Target, a Paenibacillus RNA polymerase sigma subunit or a domain of it: MENELQVLMNNYNCVENTFIHKLSEESFFDFPSFWDYYNSVRVVIKETIDKPLDREISRAISFTHAKILEHIIWEYSDNNLGQIKNFPFDKLHLIIERLSFLVDGYFQGYLIDESNFDEELQNPLFNENV

Starting antibody Fv: VH: EVQLQQPGPVLVKPGASVRMSCKASGYIFTRKNLNWVKQSHGKSLEWIGIIDPSFGYTKYNQKFKGKATLTVDTSSSTAYMELNSLTSEDSAVYYCTRTRGFGFDATILHYWGQGTSVTVSS VL: DVVLTQTPLSLPVNIGDQASISCKSTKSLELPYGQIYLDWYLQKPGQSPQLLIYLVSVRASGVPDRFSGSGSGTDFTLKISRVEAEDLGVYYCFQGQDPPTFGSGTKLEIK

A model of the two together, with the target as the first chain:
Amino acid sequence: MENELQVLMNNYNCVENTFIHKLSEESFFDFPSFWDYYNSVRVVIKETIDKPLDREISRAISFTHAKILEHIIWEYSDNNLGQIKNFPFDKLHLIIERLSFLVDGYFQGYLIDESNFDEELQNPLFNENV
Amino acid sequence: EVQLQQPGPVLVKPGASVRMSCKASGYIFTRKNLNWVKQSHGKSLEWIGIIDPSFGYTKYNQKFKGKATLTVDTSSSTAYMELNSLTSEDSAVYYCTRTRGFGFDATILHYWGQGTSVTVSS
Amino acid sequence: DVVLTQTPLSLPVNIGDQASISCKSTKSLELPYGQIYLDWYLQKPGQSPQLLIYLVSVRASGVPDRFSGSGSGTDFTLKISRVEAEDLGVYYCFQGQDPPTFGSGTKLEIK
């Protein structure tokens, strides 16, 4: 968990090479770092599921989620439409769905089985060979 | 490229007010917080406060409450700081600086303006 | 408020020397889960401060790898493995908790 917690905190702090840094400062939607962030938060949830909520983890997850959503909304809501490179217009609803369940899962103490999500967006850590 | 442009030196009289600007470019102005920092006579630096440009929400160092007022004009991507009731102790270089992170806590001052030198003399 | 005390206040060096600057805080800067908002800034003569190191040990983009940061609790160190002329100026440590505070400064100068 220590490494995965560091990935979460590095995204929260907008450290170079994180998903948030690439999204907010490089205008690039990077799937490898997105999944690194997403899967790291899954581990944090798993390792804290039986523990009281922690203010610092709660803040990191909540603010990072909000900033991801703000950049998505910004892409549609002002004269900057289409500024983010590699932006996943056709899969965006699936990404938002996963992020929503991730945040709710942290606060409620659960993890959605990745096999329950739409096959059009597959988590590479949980890919099936069939 | 992120840039924070500040005006050159100003000379003001004791008791007056001064308002200085910080014009931001190279990023979306309302998406990142701005801070102001004071440096007296090449001495250590003091954090004055932070402003969220989206809604104009501010937090001040207690030392500067009542002395400094932070505002923004989002239409011009410009932040302002006004200092009132100036004394010789207010003579300093004042920097605007943009955070790296997103919240009002856990501040990291990534991009800096060139500073505005304020001289208060009789 | 957290006070950051730097030593030495002045550090004369020759080009090519190693330099080491200490920053001590009046309370632990450790937050839960290992987060420490302790940064280092360099102010070259006539310039604004520039970020060198953040989160104790993370180099900012464009900062040469001869700069390194370390520390925990109340004790933090900035090291320069081989001082170059462009490294001269005043170094400040900084803690980003509320309210943010700067260290006393260390002037790096040629002997």

The site was mostly helical, with a loop at C14–E16. Binder residues here carry VH or VL, numbered sequentially along each chain; unlabelled residues belong to the target. VH K32 and VH R98 formed salt bridges with E25, VH R100 with E16, and VH D105 with R59. VH F102 lay against I20 and K67, while the light chain covered L5, M9, N13, V15 and the stretch around E56. All structures and binding changes were computed, and none was confirmed by measurement.

The first step combined VH F102→D and VL Y54→F, and predicted affinity fell far below the reference, the best design so far. No reliable pose emerged. A carboxylate probably suited I20 and the aliphatic stem of K67 poorly, though the framework tyrosine against V15 had also lost its hydroxyl.

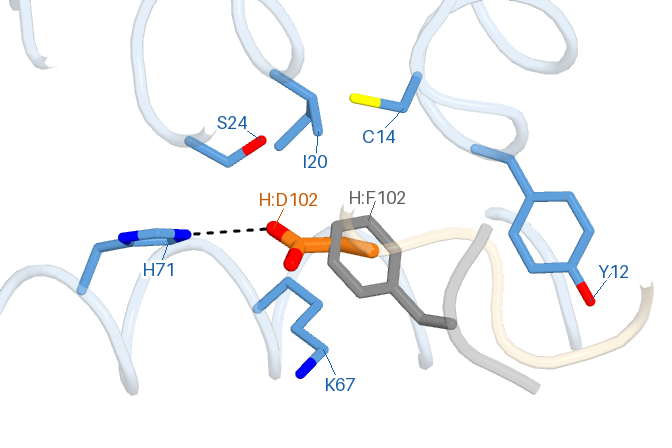
VH F102→D near I20 and K67, with the old side chain gray, the new one orange and the target blue. In every panel, a dashed line is a polar contact in that particular model; the text counts only contacts that most of the models share.

With VH R98→H, VH R100→T, VL L55→K and VL S61→T, the binder ended up far worse in prediction, again without a dependable pose. The arginines had paired with E25 and E16, and the leucine had rested on N13. Removing both charges may have mattered, but no single swap could be blamed.

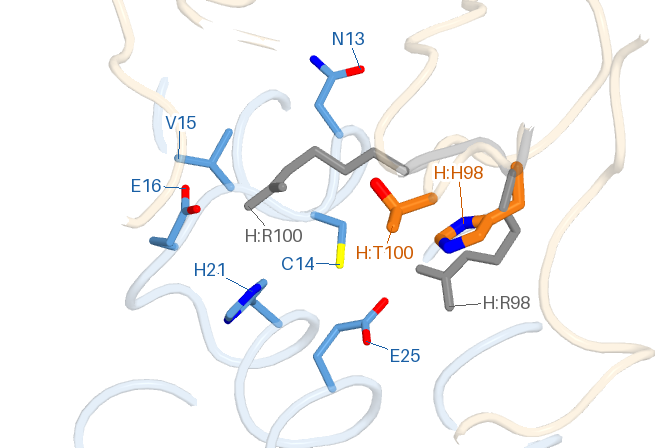
VH R100→T and VH R98→H overlaid on the reference pose, near C14, E16 and E25.

VH F102→L with VH D105→G, both in CDR-H3, was expected to weaken binding. The leucine traded I20 for Y12 and F63, kept K67, and hydrogen-bonded to Y12 through its backbone. Glycine gave up the R59 salt bridge, and VL Y33 lost its hydrogen bond to D54. Those polar losses plausibly outweighed the new contacts.

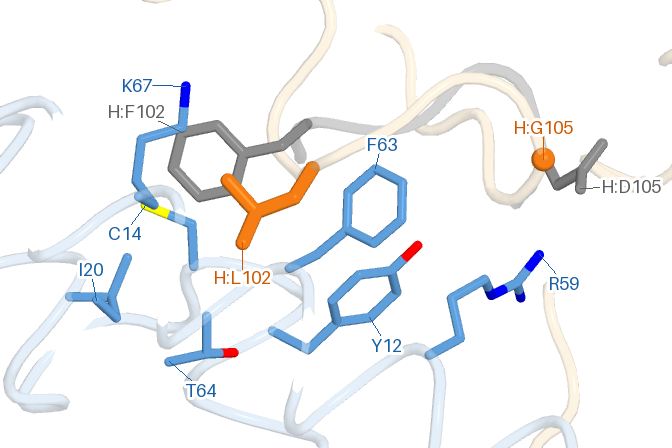
VH F102→L and VH D105→G with Y12, I20, R59, F63 and K67.

For VH R31→F with VL A60→L, predicted affinity improved, and this became the reference. In CDR-H1, the arginine had only grazed K67 and W74. Phenylalanine settled against E70, H71 and W74, its backbone hydrogen-bonding to K67, and VH R100 gained a bond to H21. VL position 60 made no lasting contact either way, so a ring meeting an aromatic patch was the likelier explanation.

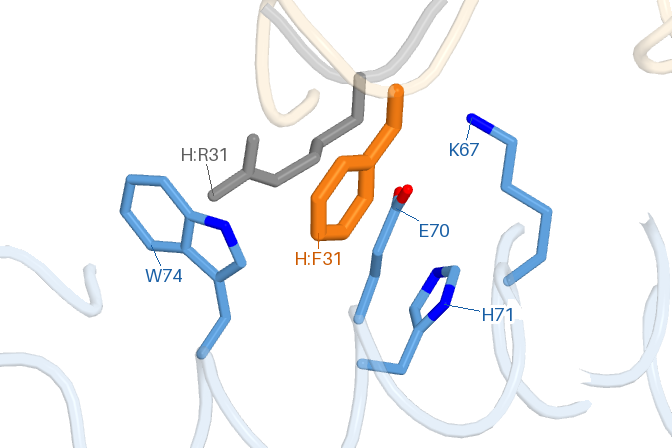
VH R31→F beside K67, E70, H71 and W74.

As for VH F31→Q, VH G103→P, VL Y33→D and VL Y54→W, the computed binding was far worse, and the pose could not be trusted. Glutamine removed the new ring, and proline constrained a backbone that had bonded to Y12. Aspartate put negative charge where tyrosine had met D54 and E56, and tryptophan added bulk by V15. Any of these could have hurt.

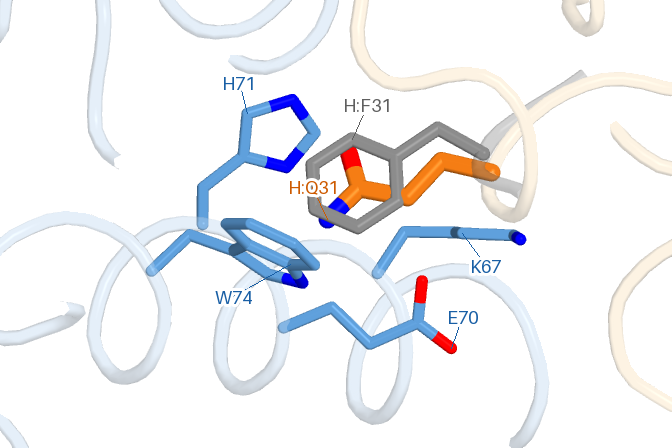
VH F31→Q overlaid on the reference pose, near E70, H71 and W74.

VH R100→T, VL Q35→Y, VL Y37→H and VL L55→S were together expected to weaken binding. Threonine kept C14 and bonded to the N13 backbone but relinquished E16 and H21. The new tyrosine held M9 and bonded to N13, whereas histidine and serine both let go of N13. Despite some new bonds elsewhere, those to K67 and D54 vanished, leaving several possible causes.

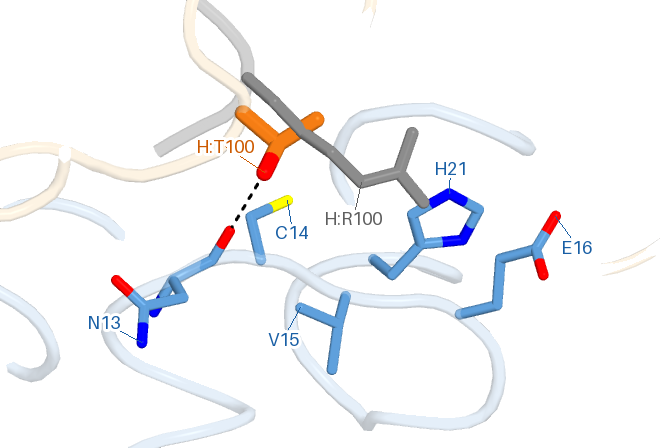
VH R100→T among N13, C14, E16 and H21.

Predicted affinity also declined with VH R100→F and VH Y111→K. The ring leaned on H21 but replaced neither the E16 salt bridge nor the C14 contacts. Lysine lost the tyrosine's faint touch on E25, and VL L55 slipped off N13. The ring apparently offered too little in return.

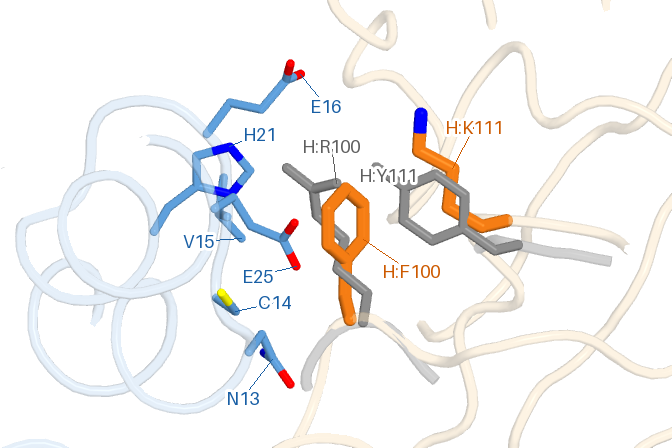
VH R100→F and VH Y111→K with C14, E16, H21 and E25.

With VH R100→L and VH G103→L, the modelled binder ended up binding better and became the reference. VH L100 merely brushed the target, giving up the arginine's polar bonds, and VH F31 loosened from K67 and E70. However, VH L103 packed against Y12 and F63, where glycine had offered only a backbone bond, and VH F102 extended to C14 and F63. The larger hydrophobic cluster probably paid for the losses, although neither swap was tried alone. The E16 salt bridge was evidently dispensable in this setting.

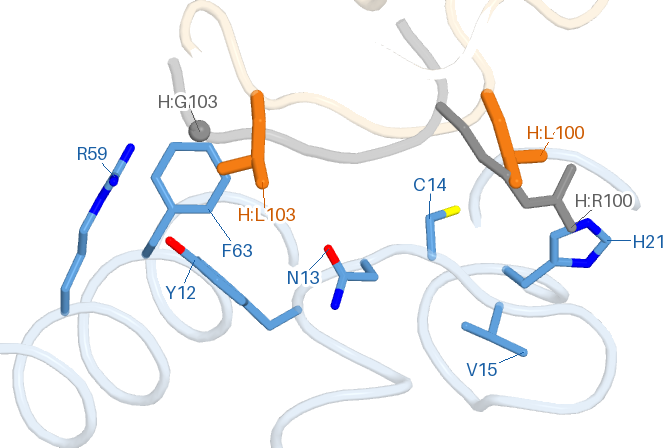
VH R100→L and VH G103→L with Y12, C14, H21 and F63.

VH I28→W with VH D105→G was expected to weaken binding. Tryptophan kept the isoleucine's W74 contact, added H71 and N80, and hydrogen-bonded to N80. Glycine again abandoned R59, which may have masked a useful swap in CDR-H1.

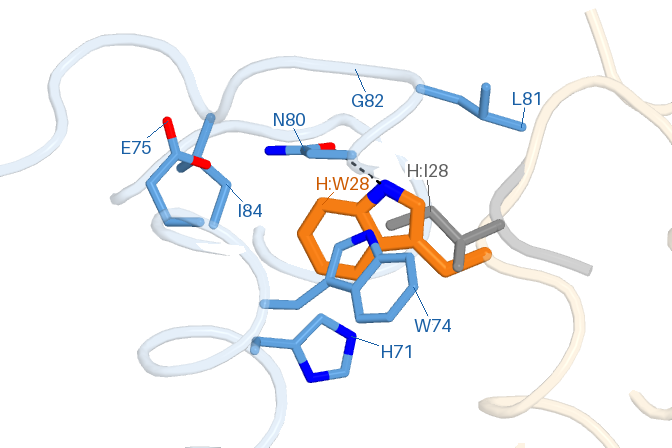
VH I28→W near H71, W74 and N80.

Predicted affinity rose with VH I28→R, VH T30→V, VH I108→T and VL V58→N, and all were carried into the new reference. Arginine lay along W74 and hydrogen-bonded to N80, while valine packed on W74 where threonine had only skimmed it. The other swaps made little or no contact. VH K32 lost a bond to S24, and VL Y54 gained one to E16. Fuller coverage of W74 seemed the best explanation, though it was not isolated.

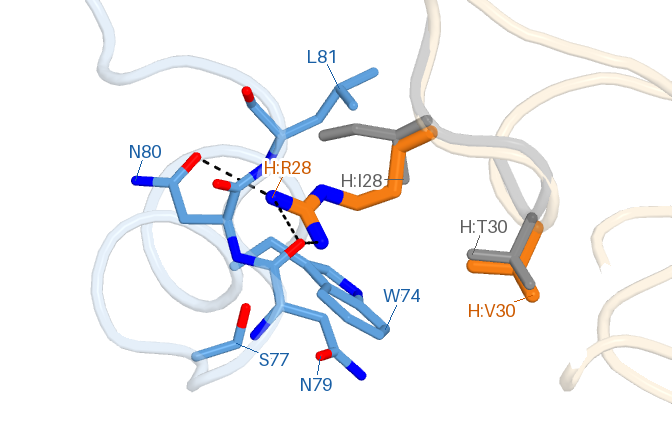
VH I28→R and VH T30→V around W74 and N80.

As for VH R98→Y with VH G101→A, the binder ended up far worse in prediction. Tyrosine still reached E25, but with a neutral hydrogen bond in place of a salt bridge. Alanine pressed on N13, which glycine had hardly touched, and VH F102 shifted from C14 toward S24. The lost charge, a disturbed loop or both could have been responsible.

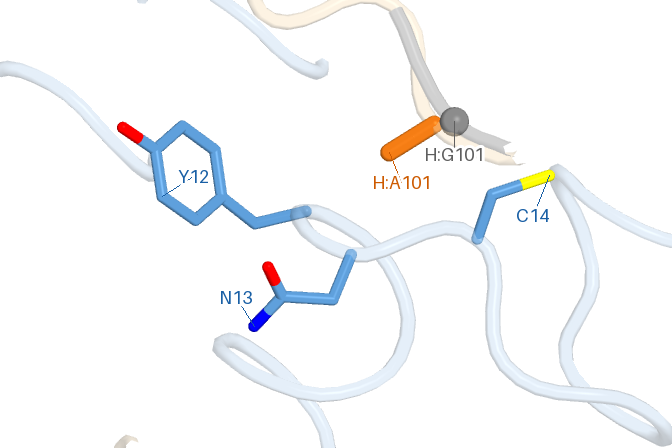
VH G101→A next to Y12, N13 and C14.

VH D105→E with VL Y37→K was expected to weaken binding. Glutamate kept the charge yet scarcely reached R59, suggesting that side-chain length mattered too. Lysine lost the tyrosine's packing and hydrogen bond with N13, and VL P32 came away from E56.

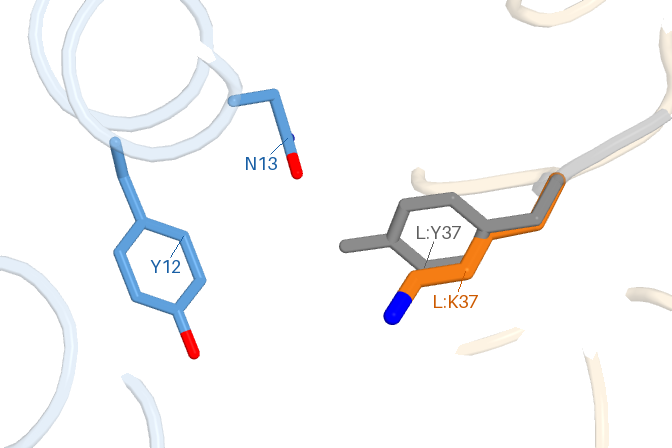
VL Y37→K near Y12 and N13.

For VH R28→E with VH D105→N, predicted affinity fell below the reference. Glutamate stayed on W74 but lost N80. Asparagine, nearly the shape of aspartate but uncharged, did not hold R59, which suggested that shape alone was not enough there.

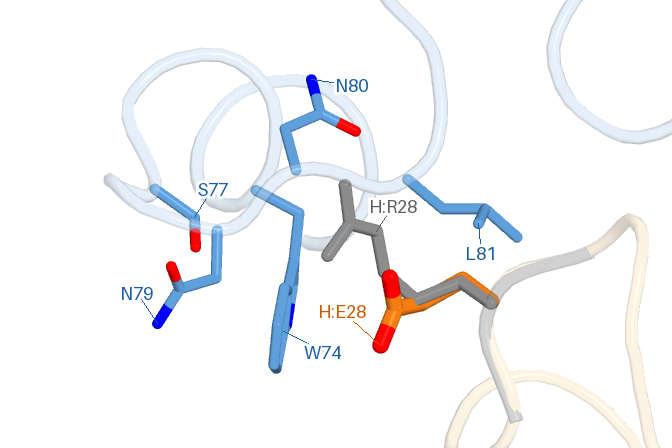
VH R28→E near W74 and N80.

With VH K32→L and VH D105→M, the modelled binding ended up far worse. Leucine only skirted E25, and methionine left R59. Each put a hydrophobic side chain in place of a salt-bridge partner, and the two losses probably compounded.

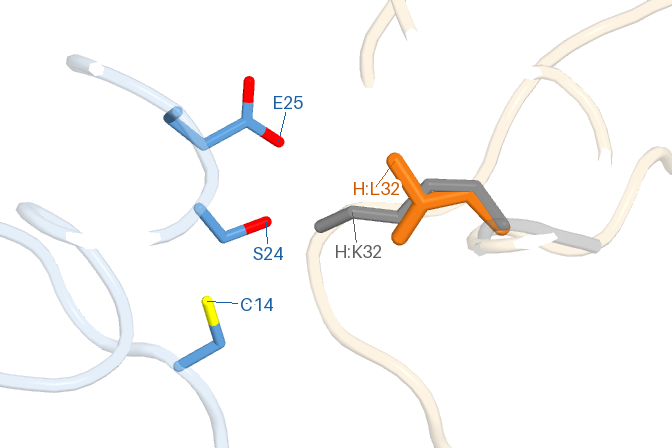
VH K32→L with C14, S24 and E25.

VH G26→S with VH Y111→W was expected to leave binding about as it was, so the reference stood. Neither glycine nor serine engaged the target, and tryptophan, like tyrosine, just grazed E25. Both positions appeared peripheral.

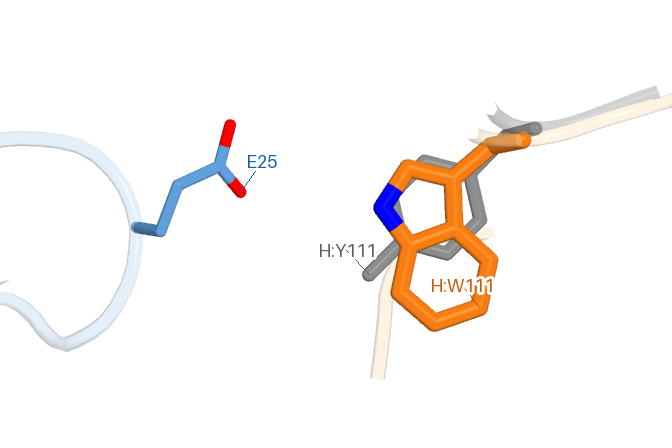
VH Y111→W beside E25.

Predicted affinity declined with VH F102→M and VL L60→F. Methionine kept I20, F63, K67 and H71 but lost C14, and VH R28 packed less against N80. VL position 60 stayed marginal to E16. The contacts changed only modestly, but a flexible chain may have filled this pocket less well than a flat ring.

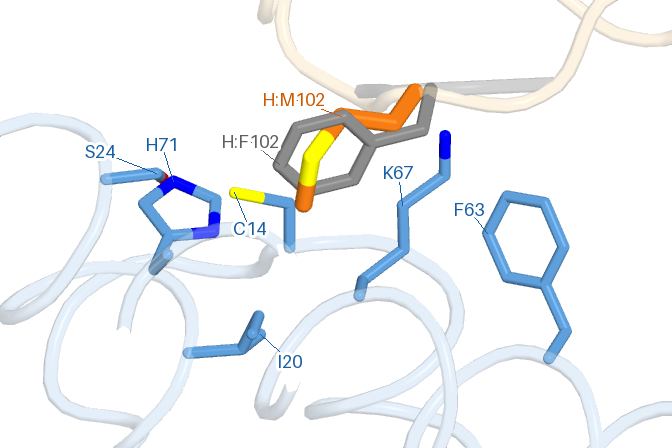
VH F102→M among C14, I20, F63, K67 and H71.

The best design overall came from the tenth step and was predicted to bind far better than the start, with a confidently modelled interface. It carried VH I28→R, VH T30→V, VH R31→F, VH R100→L, VH G103→L, VH I108→T, VL V58→N and VL A60→L.

Its sequence: VH: EVQLQQPGPVLVKPGASVRMSCKASGYRFVFKNLNWVKQSHGKSLEWIGIIDPSFGYTKYNQKFKGKATLTVDTSSSTAYMELNSLTSEDSAVYYCTRTLGFLFDATTLHYWGQGTSVTVSS VL: DVVLTQTPLSLPVNIGDQASISCKSTKSLELPYGQIYLDWYLQKPGQSPQLLIYLVSNRLSGVPDRFSGSGSGTDFTLKISRVEAEDLGVYYCFQGQDPPTFGSGTKLEIK

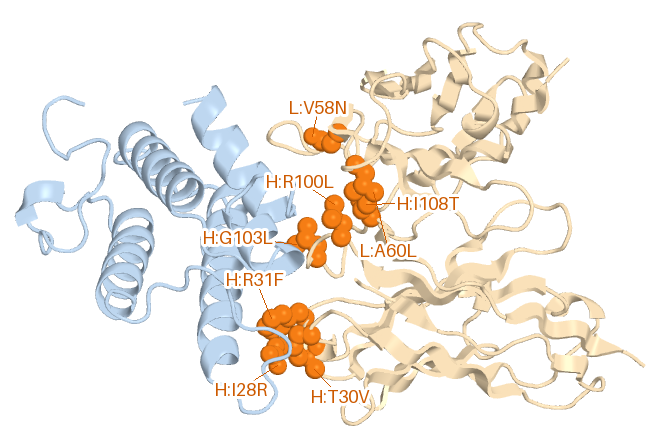
The final complex, with the target pale blue, the binder pale orange and side chains that differ from the start as orange spheres.

The predictions favored hydrophobic coverage of two neighboring patches. One took phenylalanine at VH 102 and leucine at VH 103, against Y12, C14, I20 and F63. The other, around H71 and W74, took phenylalanine at VH 31, valine at VH 30 and an arginine at VH 28 long enough to bond to N80. Around these, they favored positive charges at VH 32 and VH 98 for E25, aspartate at VH 105 for R59, and tyrosines at VL 33, VL 37 and VL 54 for D54, N13 and E16.

Swaps always came in groups, so these preferences remained inferences. The changes to avoid were neutralizing the partners of E25, replacing VH D105 even with glutamate or asparagine, and removing the rings at VH 102 or VL 37. VH R100 could be given up, but that was predicted to pay only in the design that also placed leucine at VH 103.